Side-chain edits to a minibinder against a lycopene cyclase domain-containing protein

The target was a lycopene cyclase domain-containing protein from Cytophagales, possibly a single domain of it. The site comprised largely hydrophobic helical surfaces, a few polar residues and the loop at the C-terminus.

Target sequence: MQRAQLKEFYGYGLILAVLTTVQVYSVYLATTTDLSLSWKHYVGFGATALAGILWAFRKPQYLFYALGLTLVLGYENLIGFTPTLDFTATRYYFNNMAFPVSYQDFSMYMLLIWAYVAHERLRTMVQSLFLKTR

Starting binder, 80 residues: SELSDEDKASLTLLFLTIGIPVAHGAKSAEEAIEKAKKAFDKLVEPIEPKSEEEKKRKKEIKDAFKEIAEFFFRRRYPNQ

Modelled complex:
């Protein structure tokens, strides 16, 4: 495994460690306080477990997609990691009515970290699109 | 010149993973689209076309990314 690929792989390991730590904290609070885990938290456990399996089997090419999509779904408020689901409302207008658009700030920050970790693979993907005819 | 299904899937992934987060906090569809487009333009900027075919393909890819961003963000910011 090349040095750049090794850095990427261990970067995914760091992302998984953070996700797992936050999820364990969510379970801890759910067992010691009145906090209840939502169905989104349980989906998150499954998604993180799948990504962890891919990490354990040294599959960075699949882990790239698995983590990216997991975090996008977290940003879209379909997966939960944190004890309380963070919602950032962006107001927009429809026929003089304002209603919010919700998403998770934690997942957004983790997705930015994923992009930094995977930047060489992202660059290669873009180059493949652009230079396909070479 | 037609973008393949693989090309479209790659562009959609790039939009979901990069375009959506960089538009965080945008107050309108136009602002969100512009933020996503600027981020993608910076990502492809280092790739210098060496033929007219490559120039055309670069334009097609950038236009397709913008179309994906327009489709997504105009649905999240209605009447914009």
């Amino acid at each position: 495994m090349q040095r750049a690929q090794l850095k990427e792989f261990y970067g995914y390991g760091l992302i998984l460690a953070v996700l797992t730590t936050v999820q364990v904290y969510s379970v801890y609070l759910a067992t010691t306080t009145d906090l209840s885990l939502s169905w989104k938290h349980y989906v998150g456990f499954g998604a993180t477990a799948l990504a962890g399996i891919l990490w354990a089997f040294r599959k960075p090419q699949y882990l790239f997609y698995a983590l990216g999509l997991t975090l996008v779904l977290g940003y879209e408020n379909l997966i939960g990691f944190t004890p309380t689901l963070d919602f950032t409302a962006t107001r927009y207008y429809f026929n003089n009515m304002a209603f919010p658009v919700s998403y998770q700030d934690f997942s957004m920050y983790m997705l930015l970290i994923w992009a930094y970790v995977a930047h060489e693979r992202l660059r290669t993907m873009v180059q493949s699109l652009f230079l396909k005819t070479r | 010149s037609e973008l393949s299904d693989e090309d479209k899937a790659s562009l959609t992934l790039l939009f979901l993973t990069i375009g959506i987060p960089v538009a965080h906090g945008a107050k309108s569809a136009e602002e969100a689209i512009e933020k996503a487009k600027k981020a993608f333009d910076k990502l492809v900027e280092p790739i210098e076309p060496k033929s007219e075919e490559e120039k055309k393909r670069k334009k097609e890819i950038k236009d397709a990314f913008k179309e994906i961003a327009e489709f997504f963000f105009r649905r999240r910011y209605p009447n914009q």

All structures and binding outcomes here were computed, and none was measured. Each trial edited the incumbent, the best design up to that point, and was compared with it.

Trial 1. With E53D+E54K, the binder was predicted to hold the target less firmly. In binder helix 3, E53 had rested against target T133, and E54 had formed a salt bridge with target R134. The variant could not be placed reliably. A lysine facing R134 may have turned attraction into repulsion, although the two edits were not separated.

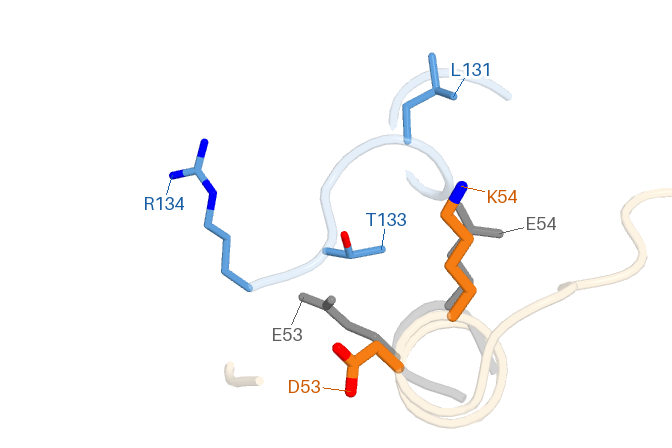
E53D+E54K beside target L131, T133 and R134, with old side chains in gray, new ones in orange and target residues in blue. Throughout, dashed lines are the polar contacts of just the one model drawn; the text counts only contacts that most of the models share.

Trial 2. K58I+R76W was computed to be strongly destabilizing for binding. In helix 3, K58 had lain against target F130, and binder R76 had paired with target E76. Tryptophan cannot supply that salt bridge, but with no dependable model of the complex, the cause remained uncertain.

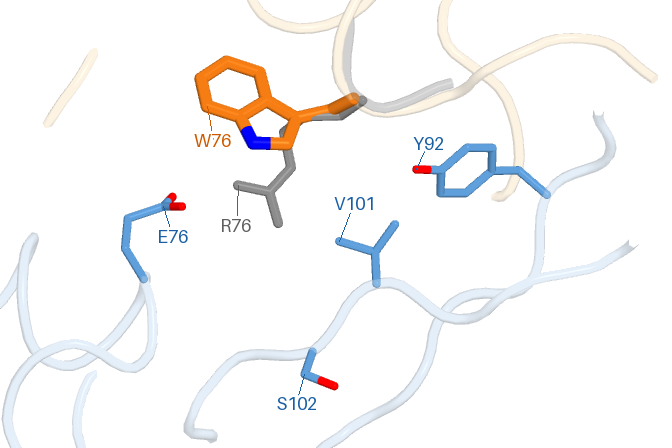
R76W, overlaid on the earlier design's pose, near target E76, Y92, V101 and S102.

Trial 3. Y77M seemed, in the prediction, to hurt binding. Y77, in the binder's final loop, had contacted target Y92, whereas methionine found no lasting partner. Binder T17 also left target G68. The flat ring probably suited its aromatic neighbor better than a flexible chain did.

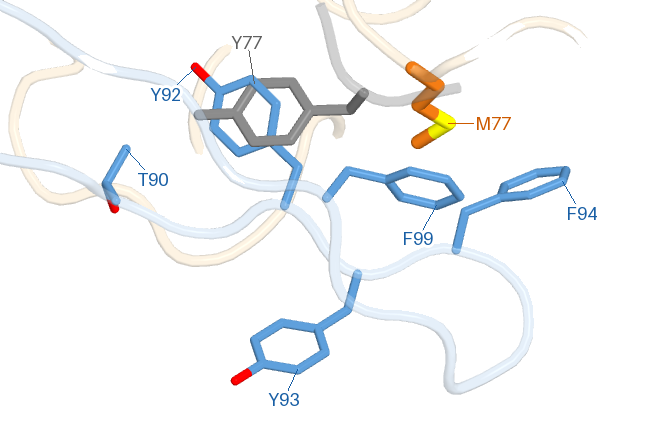
Y77M near target Y92, Y93, F94 and F99.

Trial 4. R57E+R76K gave a predicted loss in affinity. R57, in helix 3, had contacted target K132 and hydrogen-bonded to the backbone of target L129. Glutamate reached only target T133, and binder I47 lost target V126. Since K76 kept the salt bridge to target E76, the missing hydrogen bond was the likelier cause, outweighing any relief of repulsion with K132.

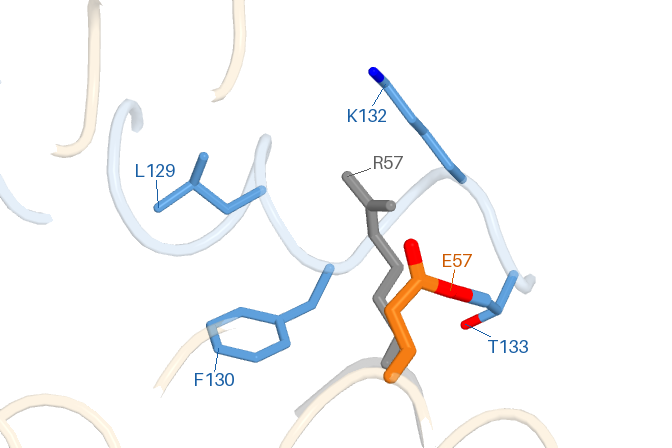
R57E near target L129, F130, K132 and T133.

Trial 5. With V44A, the modelled binder held the target more firmly. This helix 2 position switched from target V126 to F130, which binder F40 now also reached, while binder I18 and L43 lost target L122 and V126, respectively. The smaller side chain may have let helix 2 settle against the F130 ring. The variant became the incumbent.

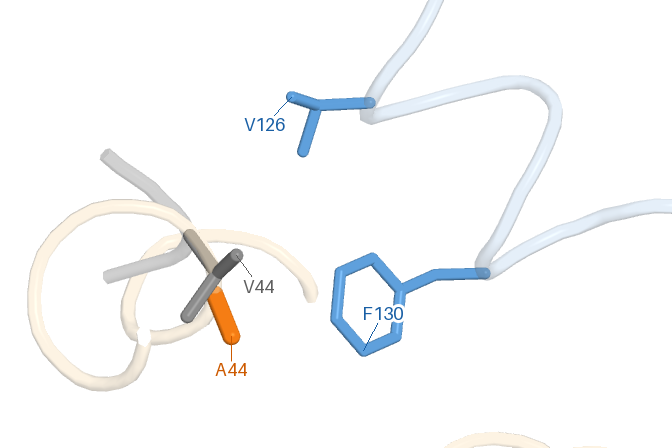
V44A beside target V126 and F130.

Trial 6. F72L was predicted to destabilize the complex. F72, in helix 3, had only grazed target E76, and leucine made no persistent contact with the target. So small a difference did not explain the result.

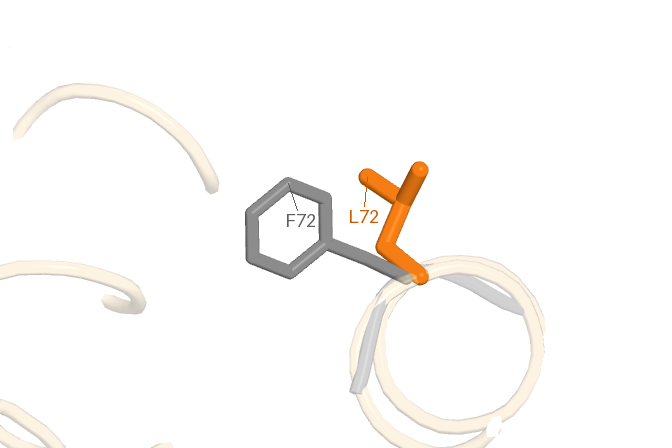
F72L, with the old binder overlaid on the new pose and no target residue near enough to draw.

Trial 7. I61T appeared to weaken predicted binding. I61, in helix 3, had packed against target L129 and F130. Threonine kept F130 but exchanged the L129 packing for a backbone hydrogen bond, and the salt bridge from binder D7 to target K132 disappeared. The polar bond apparently could not replace the hydrophobic contact.

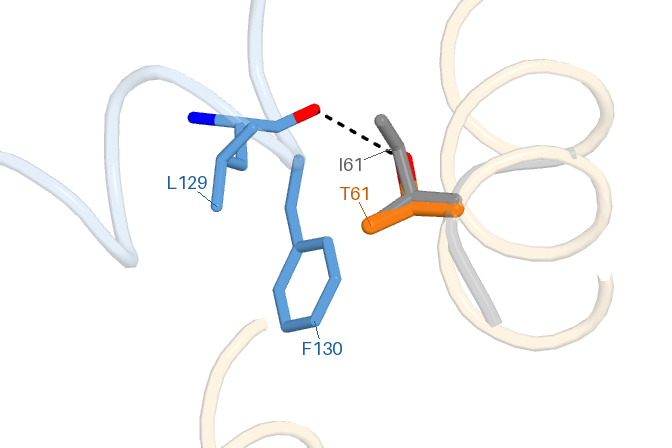
I61T beside target L129 and F130.

Trial 8. For I20V+K58A, the computed result was a gain in affinity. Position 20, in helix 1, still met target Y75, and position 58 still met target F130. Smaller side chains may have fitted these rings more closely, but the unchanged partners did not show which edit mattered. Both were carried forward.

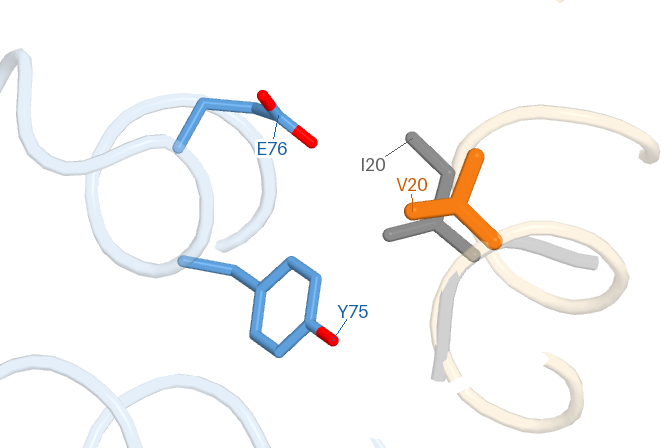
I20V beside target Y75 and E76.

Trial 9. With L16F+V20I, the binder was expected to grip the target less firmly. These helix 1 positions kept their respective target partners, V72 and Y75, while binder H24 lost Y75. The added bulk reached nothing new. The result was consistent with a preference for valine at 20, though F16 could also have been responsible.

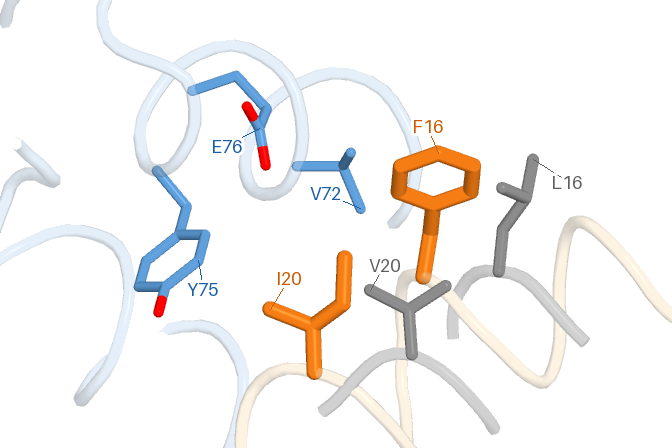
L16F+V20I near target V72, Y75 and E76.

Trial 10. L14I was computed to be roughly neutral for binding. In helix 1, leucine had touched target M125 and V126, and isoleucine kept only M125. Binder S10 and H24 lost target L129 and Y75, respectively, suggesting that these contacts were individually modest. The incumbent was retained.

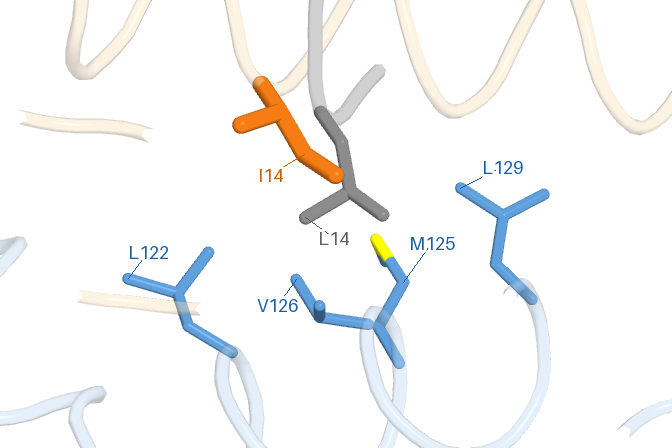
L14I near target L122, M125, V126 and L129.

Trial 11. L16W+I47W seemed to matter little for predicted binding. W16 kept target V72 and added E76. In the loop after helix 2, W47 kept target F130 and L131 but gave up V126 and Q127. Binder F40 gained V126, and binder R57 gained F130. Gains and losses may have cancelled, and neither edit was kept.

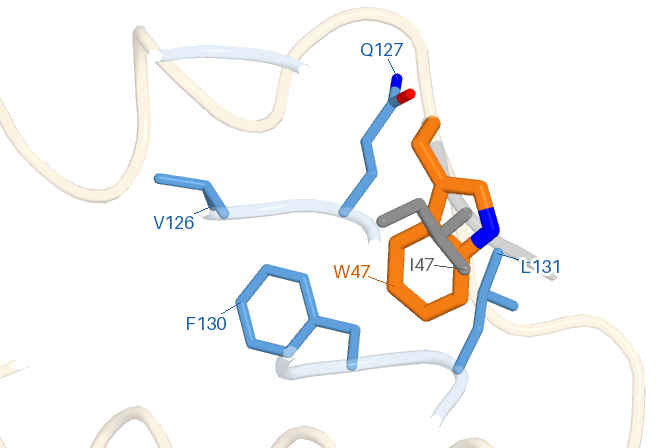
I47W beside target V126, Q127, F130 and L131.

Trial 12. P21M+E54W produced a large predicted loss in affinity. In helix 1, M21 added target L112 to proline's contact with L111. W54 lay against target T133 and R134, without glutamate's salt bridge to R134 or its contact with L131. Binder I47 also lost L131, and binder K62 lost target F130. A disturbed fit at the target's terminal loop was plausible, but either edit could have contributed.

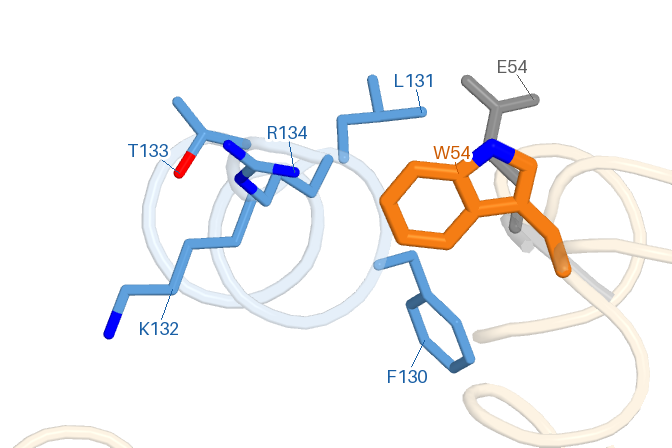
E54W beside target residues F130 through R134.

Trial 13. With R57L+A58M, the binder's modelled hold on the target weakened. Both new side chains touched target F130, but position 57 lost target K132 and the hydrogen bond to the L129 backbone. As in trial 4, the replacement lacked arginine's donor group, which may explain the decline, although M58 was not tested alone.

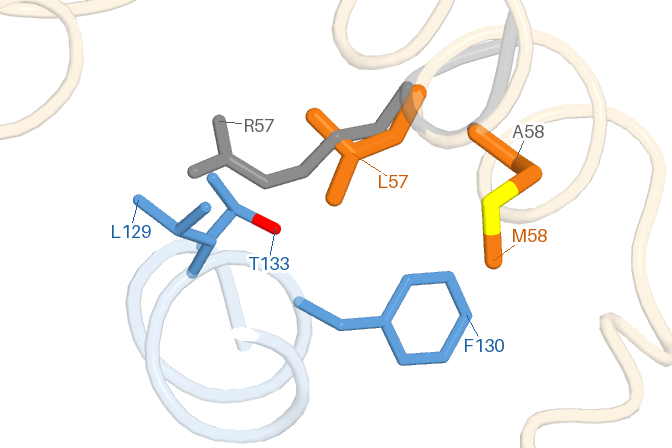
R57L+A58M near target L129, F130 and T133, with the old binder overlaid on the new pose.

Trial 14. P21V was destabilizing for binding in the prediction. Like methionine earlier, valine touched both target L111 and L112, while binder S10 lost target L129. The extra partner thus brought no net benefit. Proline may have shaped the end of helix 1 in a way neither replacement could.

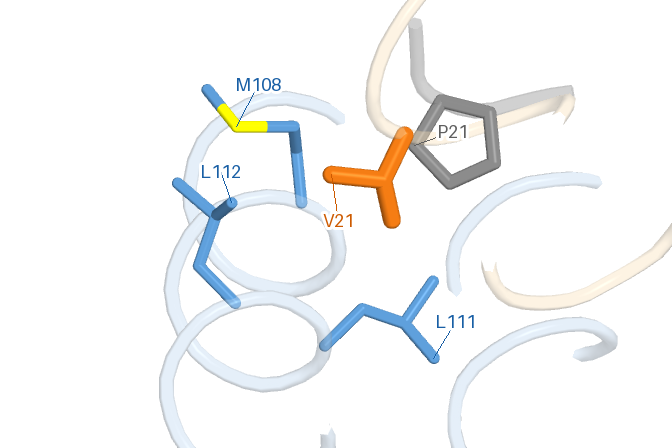
P21V near target M108, L111 and L112.

Trial 15. L13F seemed to help predicted binding. In helix 1, leucine had contacted target Y65 and M125. Phenylalanine kept both and added F64, L69 and W114, while binder T17 regained target G68 and H24 lost target Y75. The larger ring probably filled an aromatic-rich hollow that leucine had only partly occupied. This variant became the incumbent.

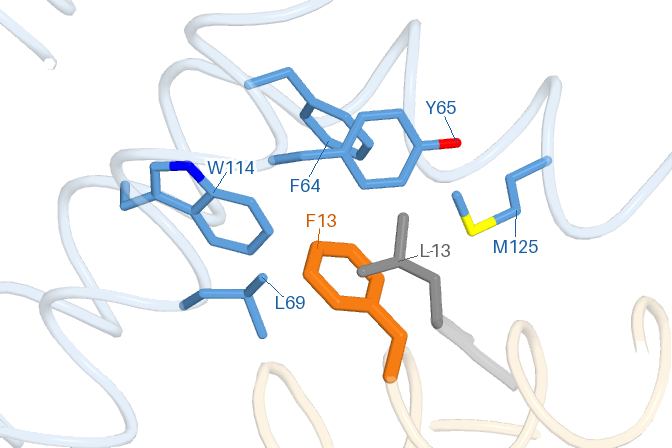
L13F among target F64, Y65, L69, W114 and M125.

Trial 16. F40Y+I61Q lowered the computed affinity. Position 40, in helix 2, moved from target F130 to V126, and binder A44 and K62 also lost F130, although binder L43, P46 and P49 gained contacts. Q61 still touched target L129 and F130 and hydrogen-bonded to their backbones. Together with I61T, this suggested that polar groups suit this patch poorly, though neither edit was isolated.

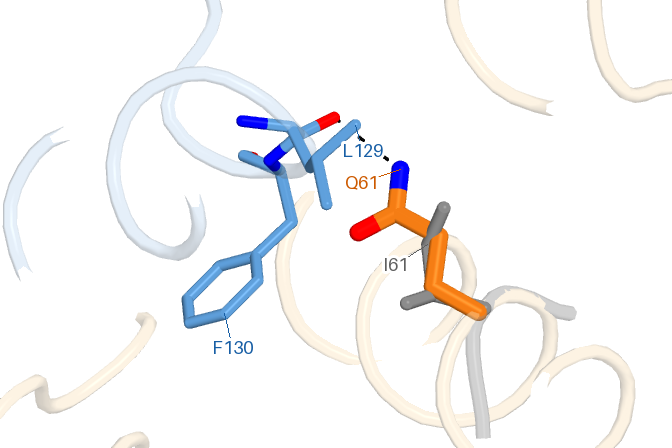
I61Q beside target L129 and F130.

Trial 17. With A64M+R76K, the binder was predicted to hold the target more firmly. Position 64, in helix 3, had no steady partner on the target before or after, and K76 preserved the salt bridge to target E76. Binder S4 gained a hydrogen bond to target K132, and H24 gained target Y75 and Q104, while binder S10, R75 and P78 lost contacts. The benefit may have been indirect and could not be assigned to either edit. Both were carried forward.

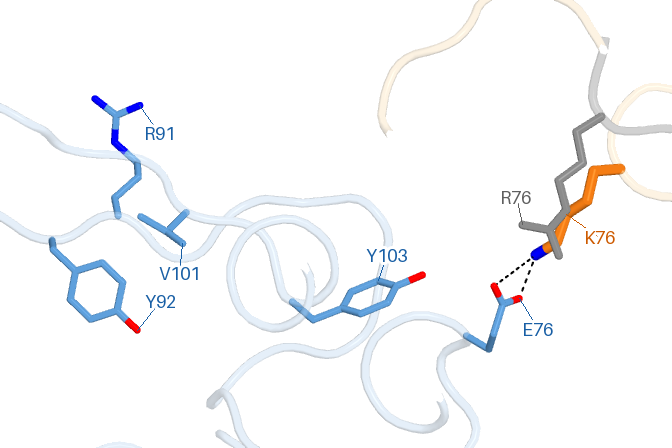
R76K near target E76, R91, Y92, V101 and Y103.

Trial 18. R74H was essentially neutral for modelled binding. Neither side chain at this helix 3 position steadily engaged the target. Nearby contacts shifted, with the hydrogen bond to target Y75 passing from binder H24 to the backbone of binder L16. The incumbent was retained.

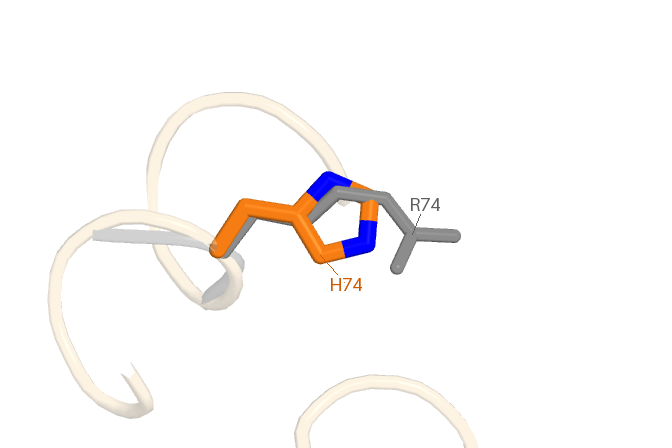
R74H, with the old binder overlaid on the new pose and no target residue within drawing range.

The best design overall came from trial 17 and carried L13F+I20V+V44A+K58A+A64M+R76K. Its interface was modelled with confidence, and its predicted binding was far better than that of the starting design.

Final sequence: SELSDEDKASLTFLFLTIGVPVAHGAKSAEEAIEKAKKAFDKLAEPIEPKSEEEKKRAKEIKDMFKEIAEFFFRRKYPNQ

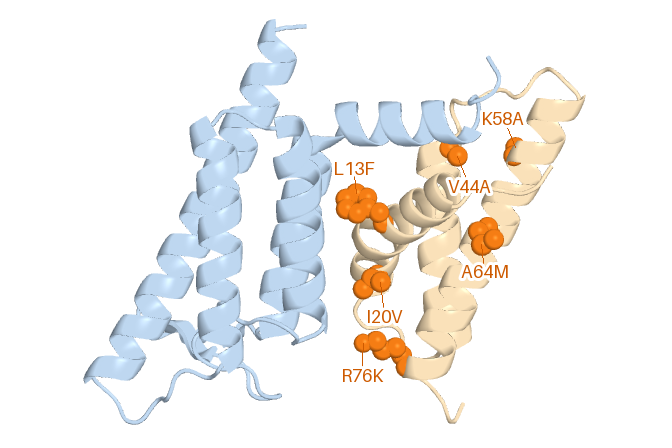
The whole final complex, with the target in pale blue, the binder in pale orange and side chains that differ from the start as orange spheres.

The predictions favored a hydrophobic face on binder helix 1, with phenylalanine at 13 among target F64, Y65, L69, W114 and M125, an aliphatic residue at 14, and proline at 21 against target L111. Around target L129 and F130, they favored nonpolar F40, I47 and I61 alongside a small alanine at 44. Small residues at 20 and 58 were favored as a pair.

At the edges, the preferred design kept binder D7 and E54 opposite target K132 and R134, R57 donating to the target L129 backbone, and a positive charge at 76 opposite target E76. Support for these came from modelled contacts and combined edits. The predictions argued against polar residues at 61, replacing P21 or R57, and removing the charge partners of target R134 and E76. They also disfavored replacing the rings at 72 and 77, although neither held a steady target contact in the final model. Added bulk was clearly rewarded at the interface only at position 13, where it reached several new hydrophobic partners.